# Side-chain changes in a minibinder against a Bacillales DUF2294 protein

The target is a DUF2294 family protein from Bacillales. Its site is a mostly helical surface, rich in leucine and other nonpolar side chains, with some polar groups among them.

Target sequence: MLMKQPLNTIKQEVTRAYNSINQEIFGMGVRSQRIDFVENKIYISAIHKRIPALKILDECDRTLTIQVDKALIEANKRLLREQLELIVGVPIKTILKDYDPQTEYSVTVIIFMENLESNHLQVGTSRNN

Starting minibinder, 73 residues: PTERLRRELDRLYEEARDRQTRQEIWIAQFALDKGRPDNAEIVVEFIVRDNPNPDPDIKRQLEAVIAELRAAQ

Co-folded model of the target and the binder:
Amino acid sequence: MLMKQPLNTIKQEVTRAYNSINQEIFGMGVRSQRIDFVENKIYISAIHKRIPALKILDECDRTLTIQVDKALIEANKRLLREQLELIVGVPIKTILKDYDPQTEYSVTVIIFMENLESNHLQVGTSRNN
Amino acid sequence: PTERLRRELDRLYEEARDRQTRQEIWIAQFALDKGRPDNAEIVVEFIVRDNPNPDPDIKRQLEAVIAELRAAQ
Repeated sequence: MLMKQPLNTIKQEVTRAYNSINQEIFGMGVRSQRIDFVENKIYISAIHKRIPALKILDECDRTLTIQVDKALIEANKRLLREQLELIVGVPIKTILKDYDPQTEYSVTVIIFMENLESNHLQVGTSRNN
Repeated sequence: PTERLRRELDRLYEEARDRQTRQEIWIAQFALDKGRPDNAEIVVEFIVRDNPNPDPDIKRQLEAVIAELRAAQ
């Protein structure tokens, strides 16, 4: 449904969705992020604070906090798929994501079924009215 | 500062703390579901110290987790 959306508008909507989902899943906002569209992919790198209770558990049971991190990442991917497919208008092939609690650095790669850069989403949508 | 501005800032602070608390309650429940009441207790103790008077809805969620924790001990 993005036949007439300019790419810059799509990038803004993706950024807003990413930030909103991150706040919902982790309870905290993103301190900084960079979002790049390259061919059929969106690359997101971000810094967000470790949930304080998890910082405490990291010191005494990292095996459990690895499981928590995995569950939170899976919930995050599910919400990203639901919202980003609607925003971008292209089906998602896969989402890869990881978070390093020591540096608070996060990477997300969203791979779509079609190329996003070539105005492919806008082909046949030139306004002539 | 005006009383209206002070109330608004207090409300925003409390909302942010409550969002963090809601997620930390989920973590405590996760630990219970994994058979780790010791870890759930650590999280609950942190929550009570960090957010002693949460919104009533969050308080109910926390009390449910505390009840389950006590039953597991």

Binder helix 1 meets the target around Ile25, Ile51 and the stretch from Leu64 to Leu72. Helix 2 lies against target Ala53, Ile56 and Leu57, and the loop joining the helices reaches target Asp61. All structures and binding outcomes here are computational predictions, not experimental measurements. Each design is built on the current lead, initially the starting sequence, and compared with it.

## 1. A31L

Binder Ala31, in helix 1, only grazes target Leu64. With leucine in its place, the design ranks worse.

Leu31 reaches target Leu57 and Leu64, and binder Ile27 picks up target Val68. However, binder Phe30 and Lys34 lose Leu64, and binder Asn39 loses Leu57. The added bulk seems to win its contacts by displacing its neighbours.

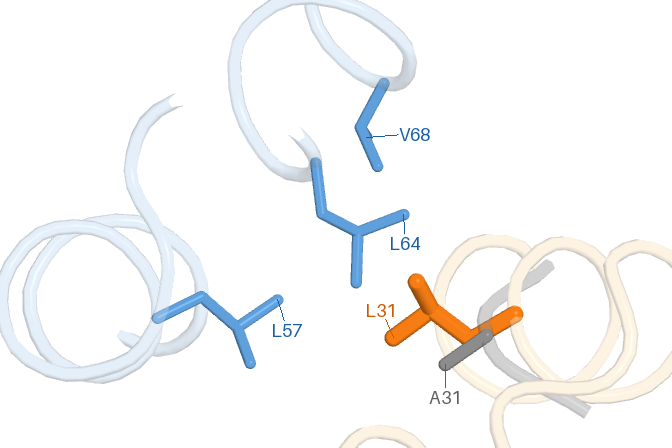
A31L with target Leu57, Leu64 and Val68, showing the old side chain in gray, the new one in orange and target residues in blue. These views use one predicted model apiece and draw its polar contacts as dashes; a bond that most other predictions lack is treated as absent in the text.

## 2. A31S, N39Y and I42L

Binder Ala31 changes along with two helix 2 residues: Asn39, which hydrogen bonds to target Asp61 and touches Leu57 and Leu64, and Ile42, which rests on target Leu57. Predicted binding is greatly reduced.

The model cannot place this binder reliably. Tyrosine may be too large for position 39, but its effect cannot be separated from the other changes.

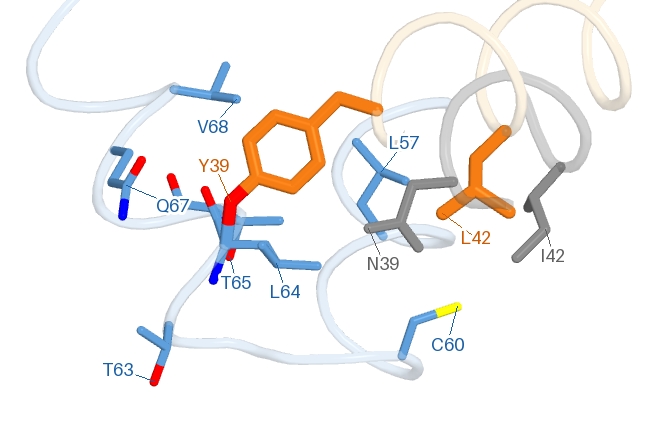
N39Y and I42L near target Leu57, Cys60 and Leu64.

## 3. Q23H, N39W and I42Y

In helix 1, binder Gln23 hydrogen bonds to the backbone of target Ile25 and touches Phe26. It becomes histidine, while binder Asn39 and Ile42, both against target Leu57, become aromatic. This is a much poorer predicted binder.

No dependable binding mode emerges. Large rings could crowd Leu57, and histidine might miss the backbone bond, though neither explanation is tested alone.

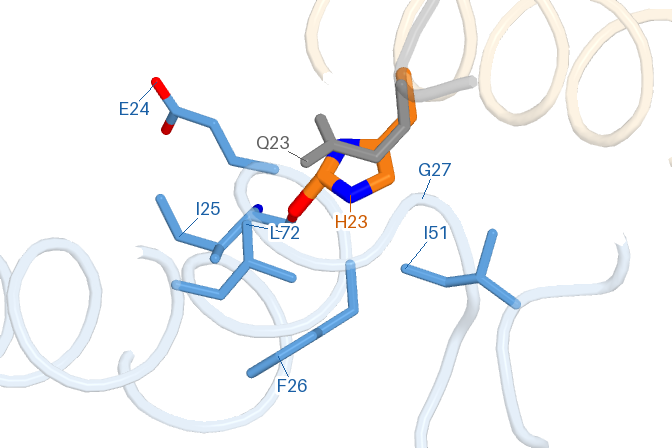
Q23H beside target Glu24, Ile25 and Phe26.

## 4. V43W

Binder Val43, in helix 2, sits against target Ala53 and Leu57. Swapping it for tryptophan is predicted to be very harmful.

The binder's position becomes uncertain. Both side chains are hydrophobic, so size is the likely problem: a space that suits valine probably cannot hold an indole ring.

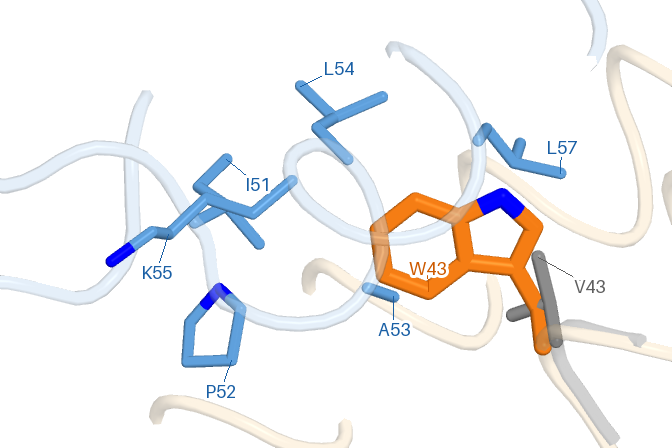
V43W laid onto the earlier design's pose, with target Ala53, Leu54 and Leu57.

## 5. K34H, V43N and F46E

Binder Lys34, in helix 1, touches target Leu64. In helix 2, Val43 meets target Ala53 and Leu57, and Phe46 covers target Pro52, Ala53 and Ile56. With all three replaced, the design ranks far worse.

The model finds no convincing complex. An amide and a carboxylate are costly to bury against nonpolar residues, which is a plausible cause, although no single change can be blamed.

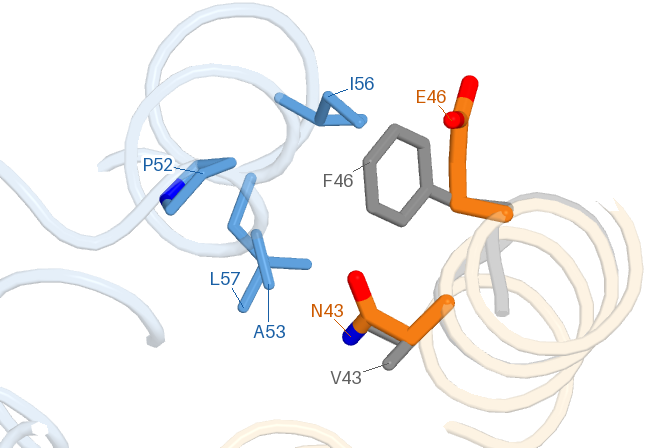
F46E and V43N facing target Pro52, Ala53, Ile56 and Leu57.

## 6. K34I

Here only binder Lys34, which leans on target Leu64, is replaced. The modelled interface deteriorates.

Ile34 still touches Leu64, but binder Phe30 no longer does. Lysine's flexible chain already offers some hydrophobic surface, and a stiff, branched isoleucine may share that leucine less easily.

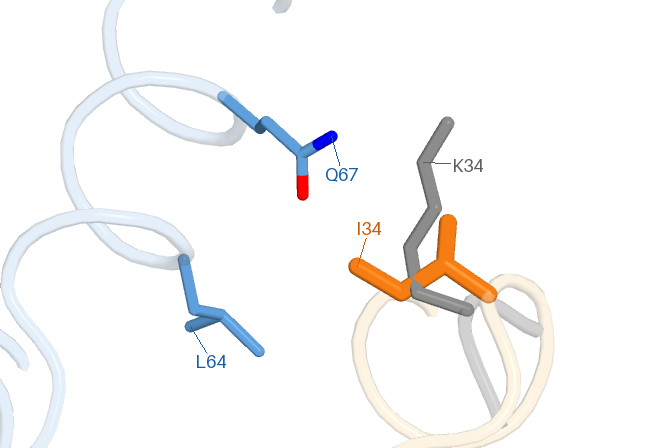
K34I next to target Leu64 and Gln67.

## 7. F30K

The ring of binder Phe30, in helix 1, lies across target Leu64, Gln67 and Val68. With lysine there, predicted binding is sharply reduced.

No reliable docked arrangement remains. The change probably both uncovers a hydrophobic patch and pushes a charge against it.

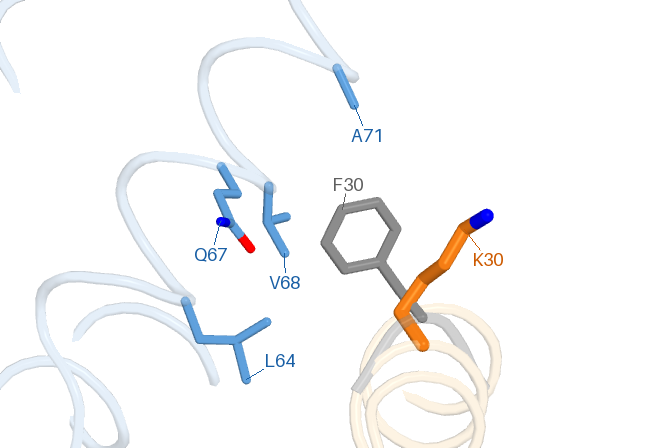
F30K opposite target Leu64, Gln67, Val68 and Ala71.

## 8. F46P

Proline replaces binder Phe46, the helix 2 contact for target Pro52, Ala53 and Ile56. The result is a far poorer predicted binder.

Pro46 makes no lasting target contact, and binder Glu24 loses its packing against target Ile51. Proline lacks the backbone NH that a helix uses for hydrogen bonding, so it may distort helix 2 as well as remove a contact.

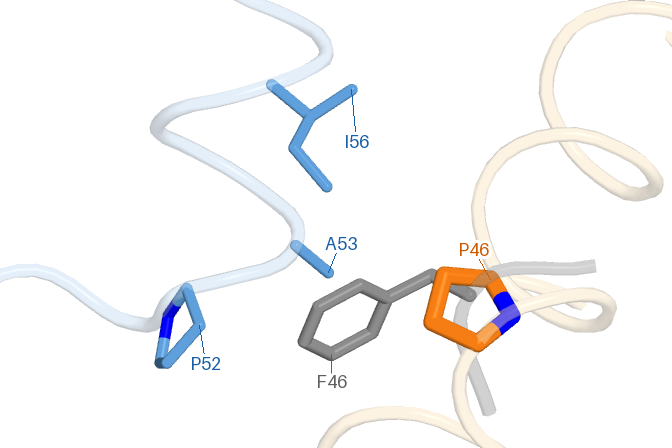
F46P with target Pro52, Ala53 and Ile56.

## 9. E24L

Binder Glu24, in helix 1, lies against target Ile51 and Ala53 and hydrogen bonds to the Ala53 backbone. The leucine version ranks much worse.

The model no longer settles on a placement. Leucine might suit the nonpolar neighbours, but its side chain cannot accept a hydrogen bond, which suggests that this polar link helps position the binder.

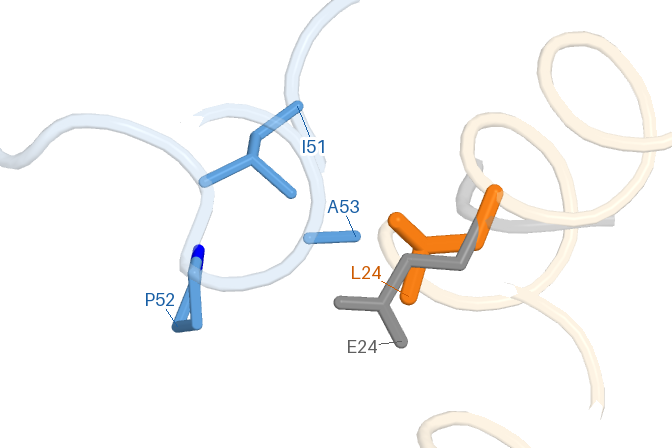
E24L beside target Ile51, Pro52 and Ala53.

## 10. F30W

Binder Phe30, on target Leu64, Gln67 and Val68, now becomes a larger aromatic. The change is predicted to be strongly harmful.

Trp30 touches the same residues, while binder Lys34 loses Leu64. The wider ring may fit awkwardly, but the contacts do not explain so large a drop.

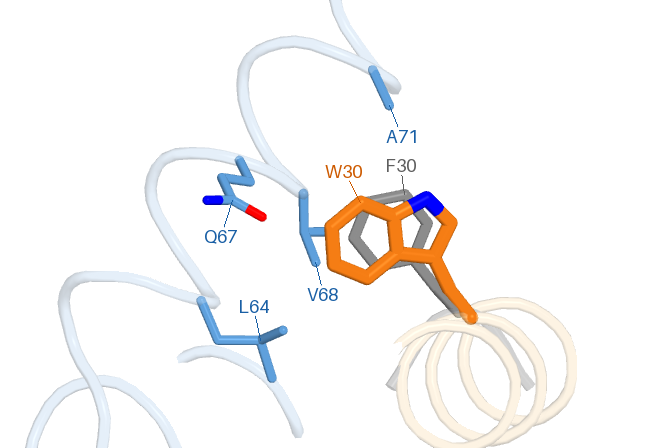
F30W against target Leu64, Gln67, Val68 and Ala71.

## 11. Q23R

Arginine replaces binder Gln23, which bonds to the target Ile25 backbone and touches Phe26. Predicted binding is improved, and this design becomes the current lead.

Arg23 hydrogen bonds to the backbones of target Glu24 and Ile25 and reaches target Leu72. Binder Gln20 also gains target Met28. Backbone carbonyls at the end of a helix are good partners for a positive hydrogen bond donor, which likely explains why arginine suits this spot.

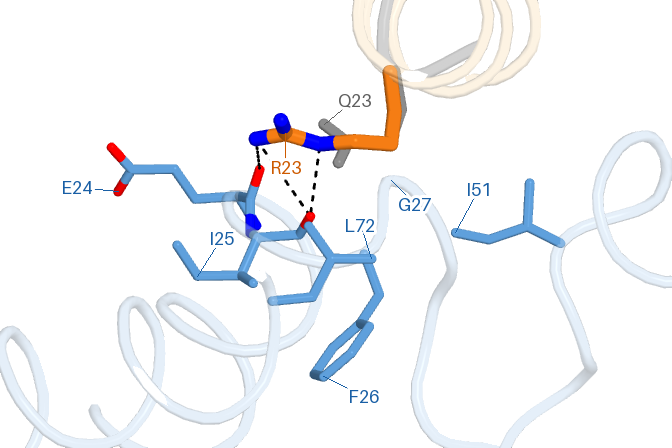
Q23R with target Glu24, Ile25, Phe26 and Leu72.

## 12. N39S

Binder Asn39, nestled among target Leu57, Asp61 and Leu64 and hydrogen bonded to the aspartate, shrinks to serine. The modelled interface improves, so the current lead now carries Q23R and N39S.

Ser39 keeps the hydrogen bond but gives up the packing. In the binder's loop, Arg36 adds packing against Asp61 and Leu64 to its salt bridge with Asp61. The smaller side chain may be letting the loop settle closer.

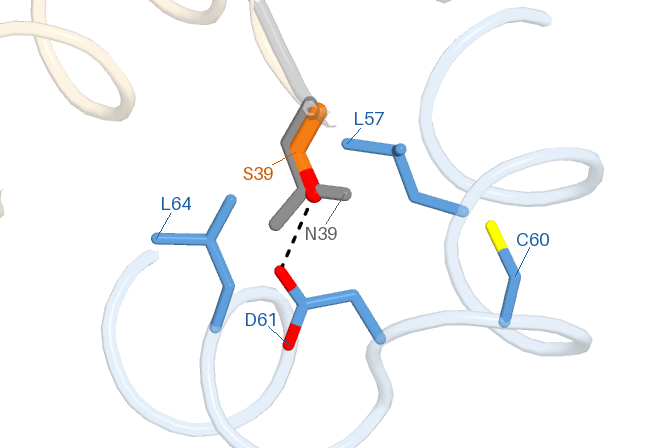
N39S among target Leu57, Cys60, Asp61 and Leu64.

## 13. E24M, W26K and R36K

These changes affect binder Glu24, bonded to the target Ala53 backbone; Trp26, resting on target Leu72; and Arg36, paired with target Asp61. Together they rank far worse than the current lead.

Met24 touches Ala53 without the hydrogen bond, and Lys26 has no stable partner, while Lys36 preserves the salt bridge and packing. Binder Ile42 shifts from target Leu57 to Cys60, and binder Gln20 loses target Pro52. Positions 24 and 26 are the likelier culprits, though neither is isolated here.

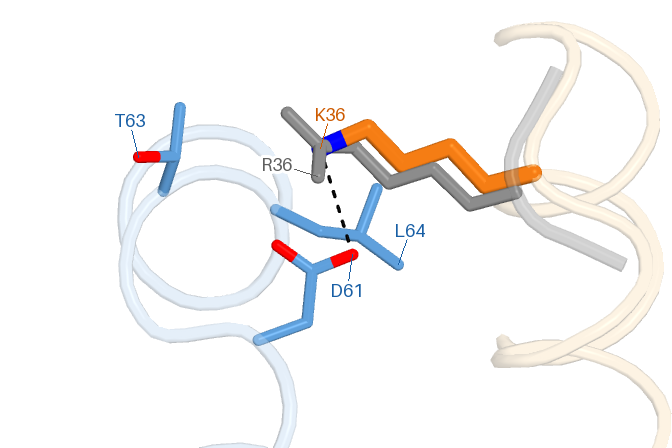
R36K near target Asp61, Thr63 and Leu64.

## 14. R19P, R23Q and A31P

Prolines replace binder Arg19, which touches target Gln23, and binder Ala31, near target Leu64. Binder Arg23, bonded to the target backbone, reverts to glutamine. Predicted binding is reduced.

Pro19 keeps its contact, and Pro31 meets target Leu57 and Leu64. Binder Gln23 holds the bond to target Ile25 but lacks arginine's contacts with target Glu24 and Leu72. Among other shifts, binder Phe30 loses target Gln67. Undoing Q23R probably contributes, and the prolines may strain helix 1.

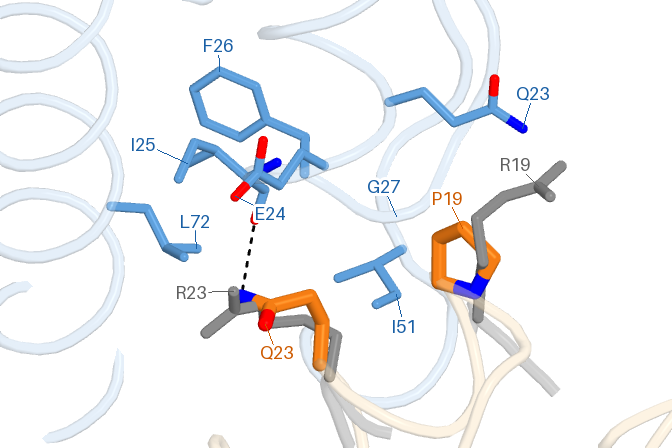
R23Q and R19P with target Gln23, Glu24, Ile25 and Gly27.

## 15. A16P, Q20A and R23Y

Along helix 1, binder Ala16 just brushes target Gly27, Gln20 touches target Met28 and Pro52, and Arg23 bonds to the backbone of target Glu24 and Ile25. Changing all three gives a poorer predicted binder.

Pro16 and Ala20 make no persistent contacts. Tyr23 lies against target Phe26, Ile51 and Leu72 without the backbone bonds, and binder Glu24 loses its bond to target Ala53. The new packing apparently fails to repay those losses, though the proline could also matter.

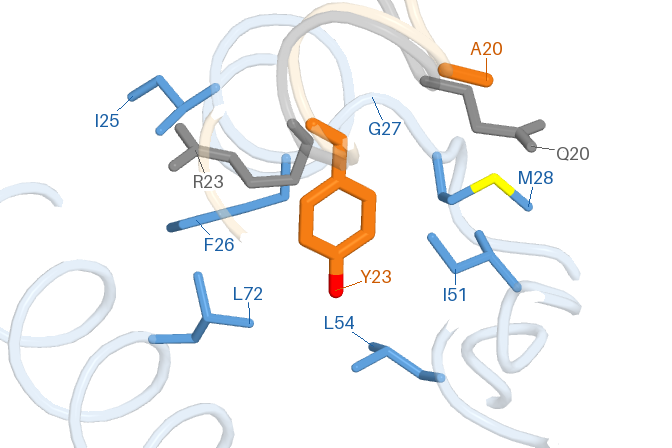
R23Y and Q20A near target Phe26, Met28, Ile51 and Leu72.

## 16. E24K

This change reverses the charge of binder Glu24, the partner of target Ile51 and the Ala53 backbone. The modelled interface deteriorates severely.

Lys24 keeps only Ile51. Binder Gln20 loses target Pro52 and binder Val43 loses target Leu57, although binder Ala31 and Ser39 gain some packing. Like leucine and methionine, lysine lacks a carboxylate, which again points to the backbone bond.

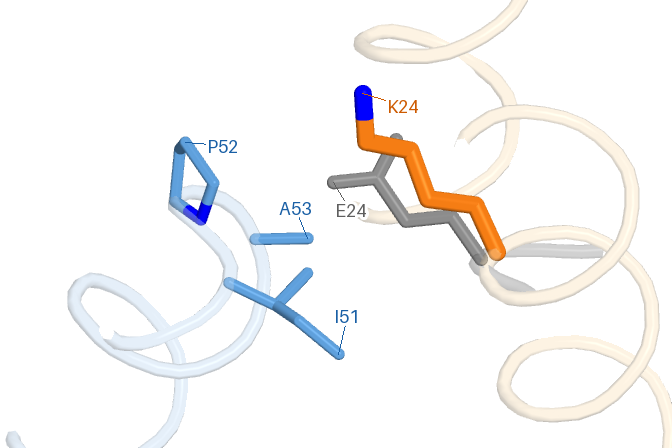
E24K facing target Ile51, Pro52 and Ala53.

## 17. P1S, F46H and V48A

Binder Phe46 covers target Pro52, Ala53 and Ile56, whereas Pro1 at the binder's N-terminus and Val48 in helix 2 have no consistent target contact. The design with all three changes ranks better and becomes the current lead.

His46 keeps Ala53 and Ile56 but loses Pro52, and Ser1 and Ala48 stay out of the interface. Histidine may retain enough ring packing while tolerating solvent better. Still, the contacts do not explain the gain, and any of the changes could be responsible.

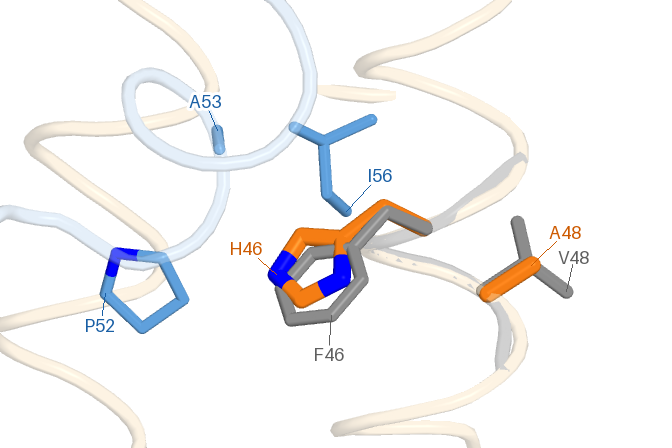
F46H and V48A with target Pro52, Ala53 and Ile56.

## What this target wants from a binder

Design 17 is the best overall. It carries P1S, Q23R, N39S, F46H and V48A, ranks far better than the start, and has a confidently predicted interface.

Final sequence: STERLRRELDRLYEEARDRQTRREIWIAQFALDKGRPDSAEIVVEHIARDNPNPDPDIKRQLEAVIAELRAAQ

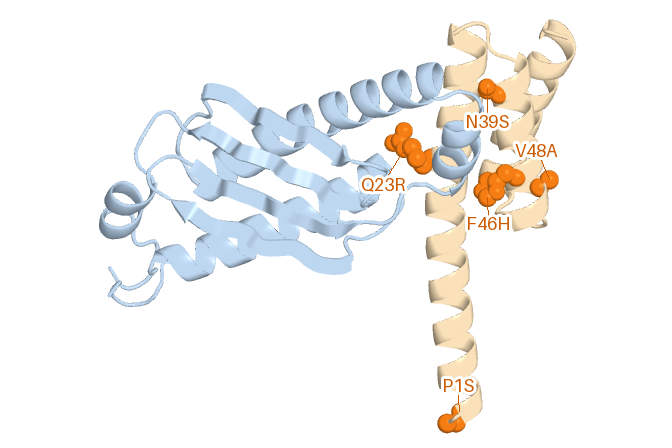
The final complex, with the target in pale blue, the binder in pale orange and side chains that differ from the start as orange spheres.

The predictions favor closely fitted nonpolar side chains at the centre. Binder position 30 prefers phenylalanine to lysine or tryptophan over target Leu64, Gln67, Val68 and Ala71, and position 43 suits a compact valine against target Ala53 and Leu57. A ring, phenylalanine or histidine, serves at 46. Binder Trp26, Ile27 and Ile42 complete this surface, though none is changed alone.

Around that centre, the model favors specific polar partners: glutamate at binder position 24 for the target Ala53 backbone, arginine at 23 for the backbone around target Ile25, and a small serine at 39 beside the positive Arg36 for target Asp61.

The predictions argue against replacing binder Glu24, adding bulk at 31 or 43, and putting isoleucine at 34. Designs with large aromatics at 39 or prolines in the contacting helices also fare poorly, mostly alongside other changes. On this site, a bigger or greasier side chain often costs a neighbour its modelled contact, so check what is lost as well as what is gained.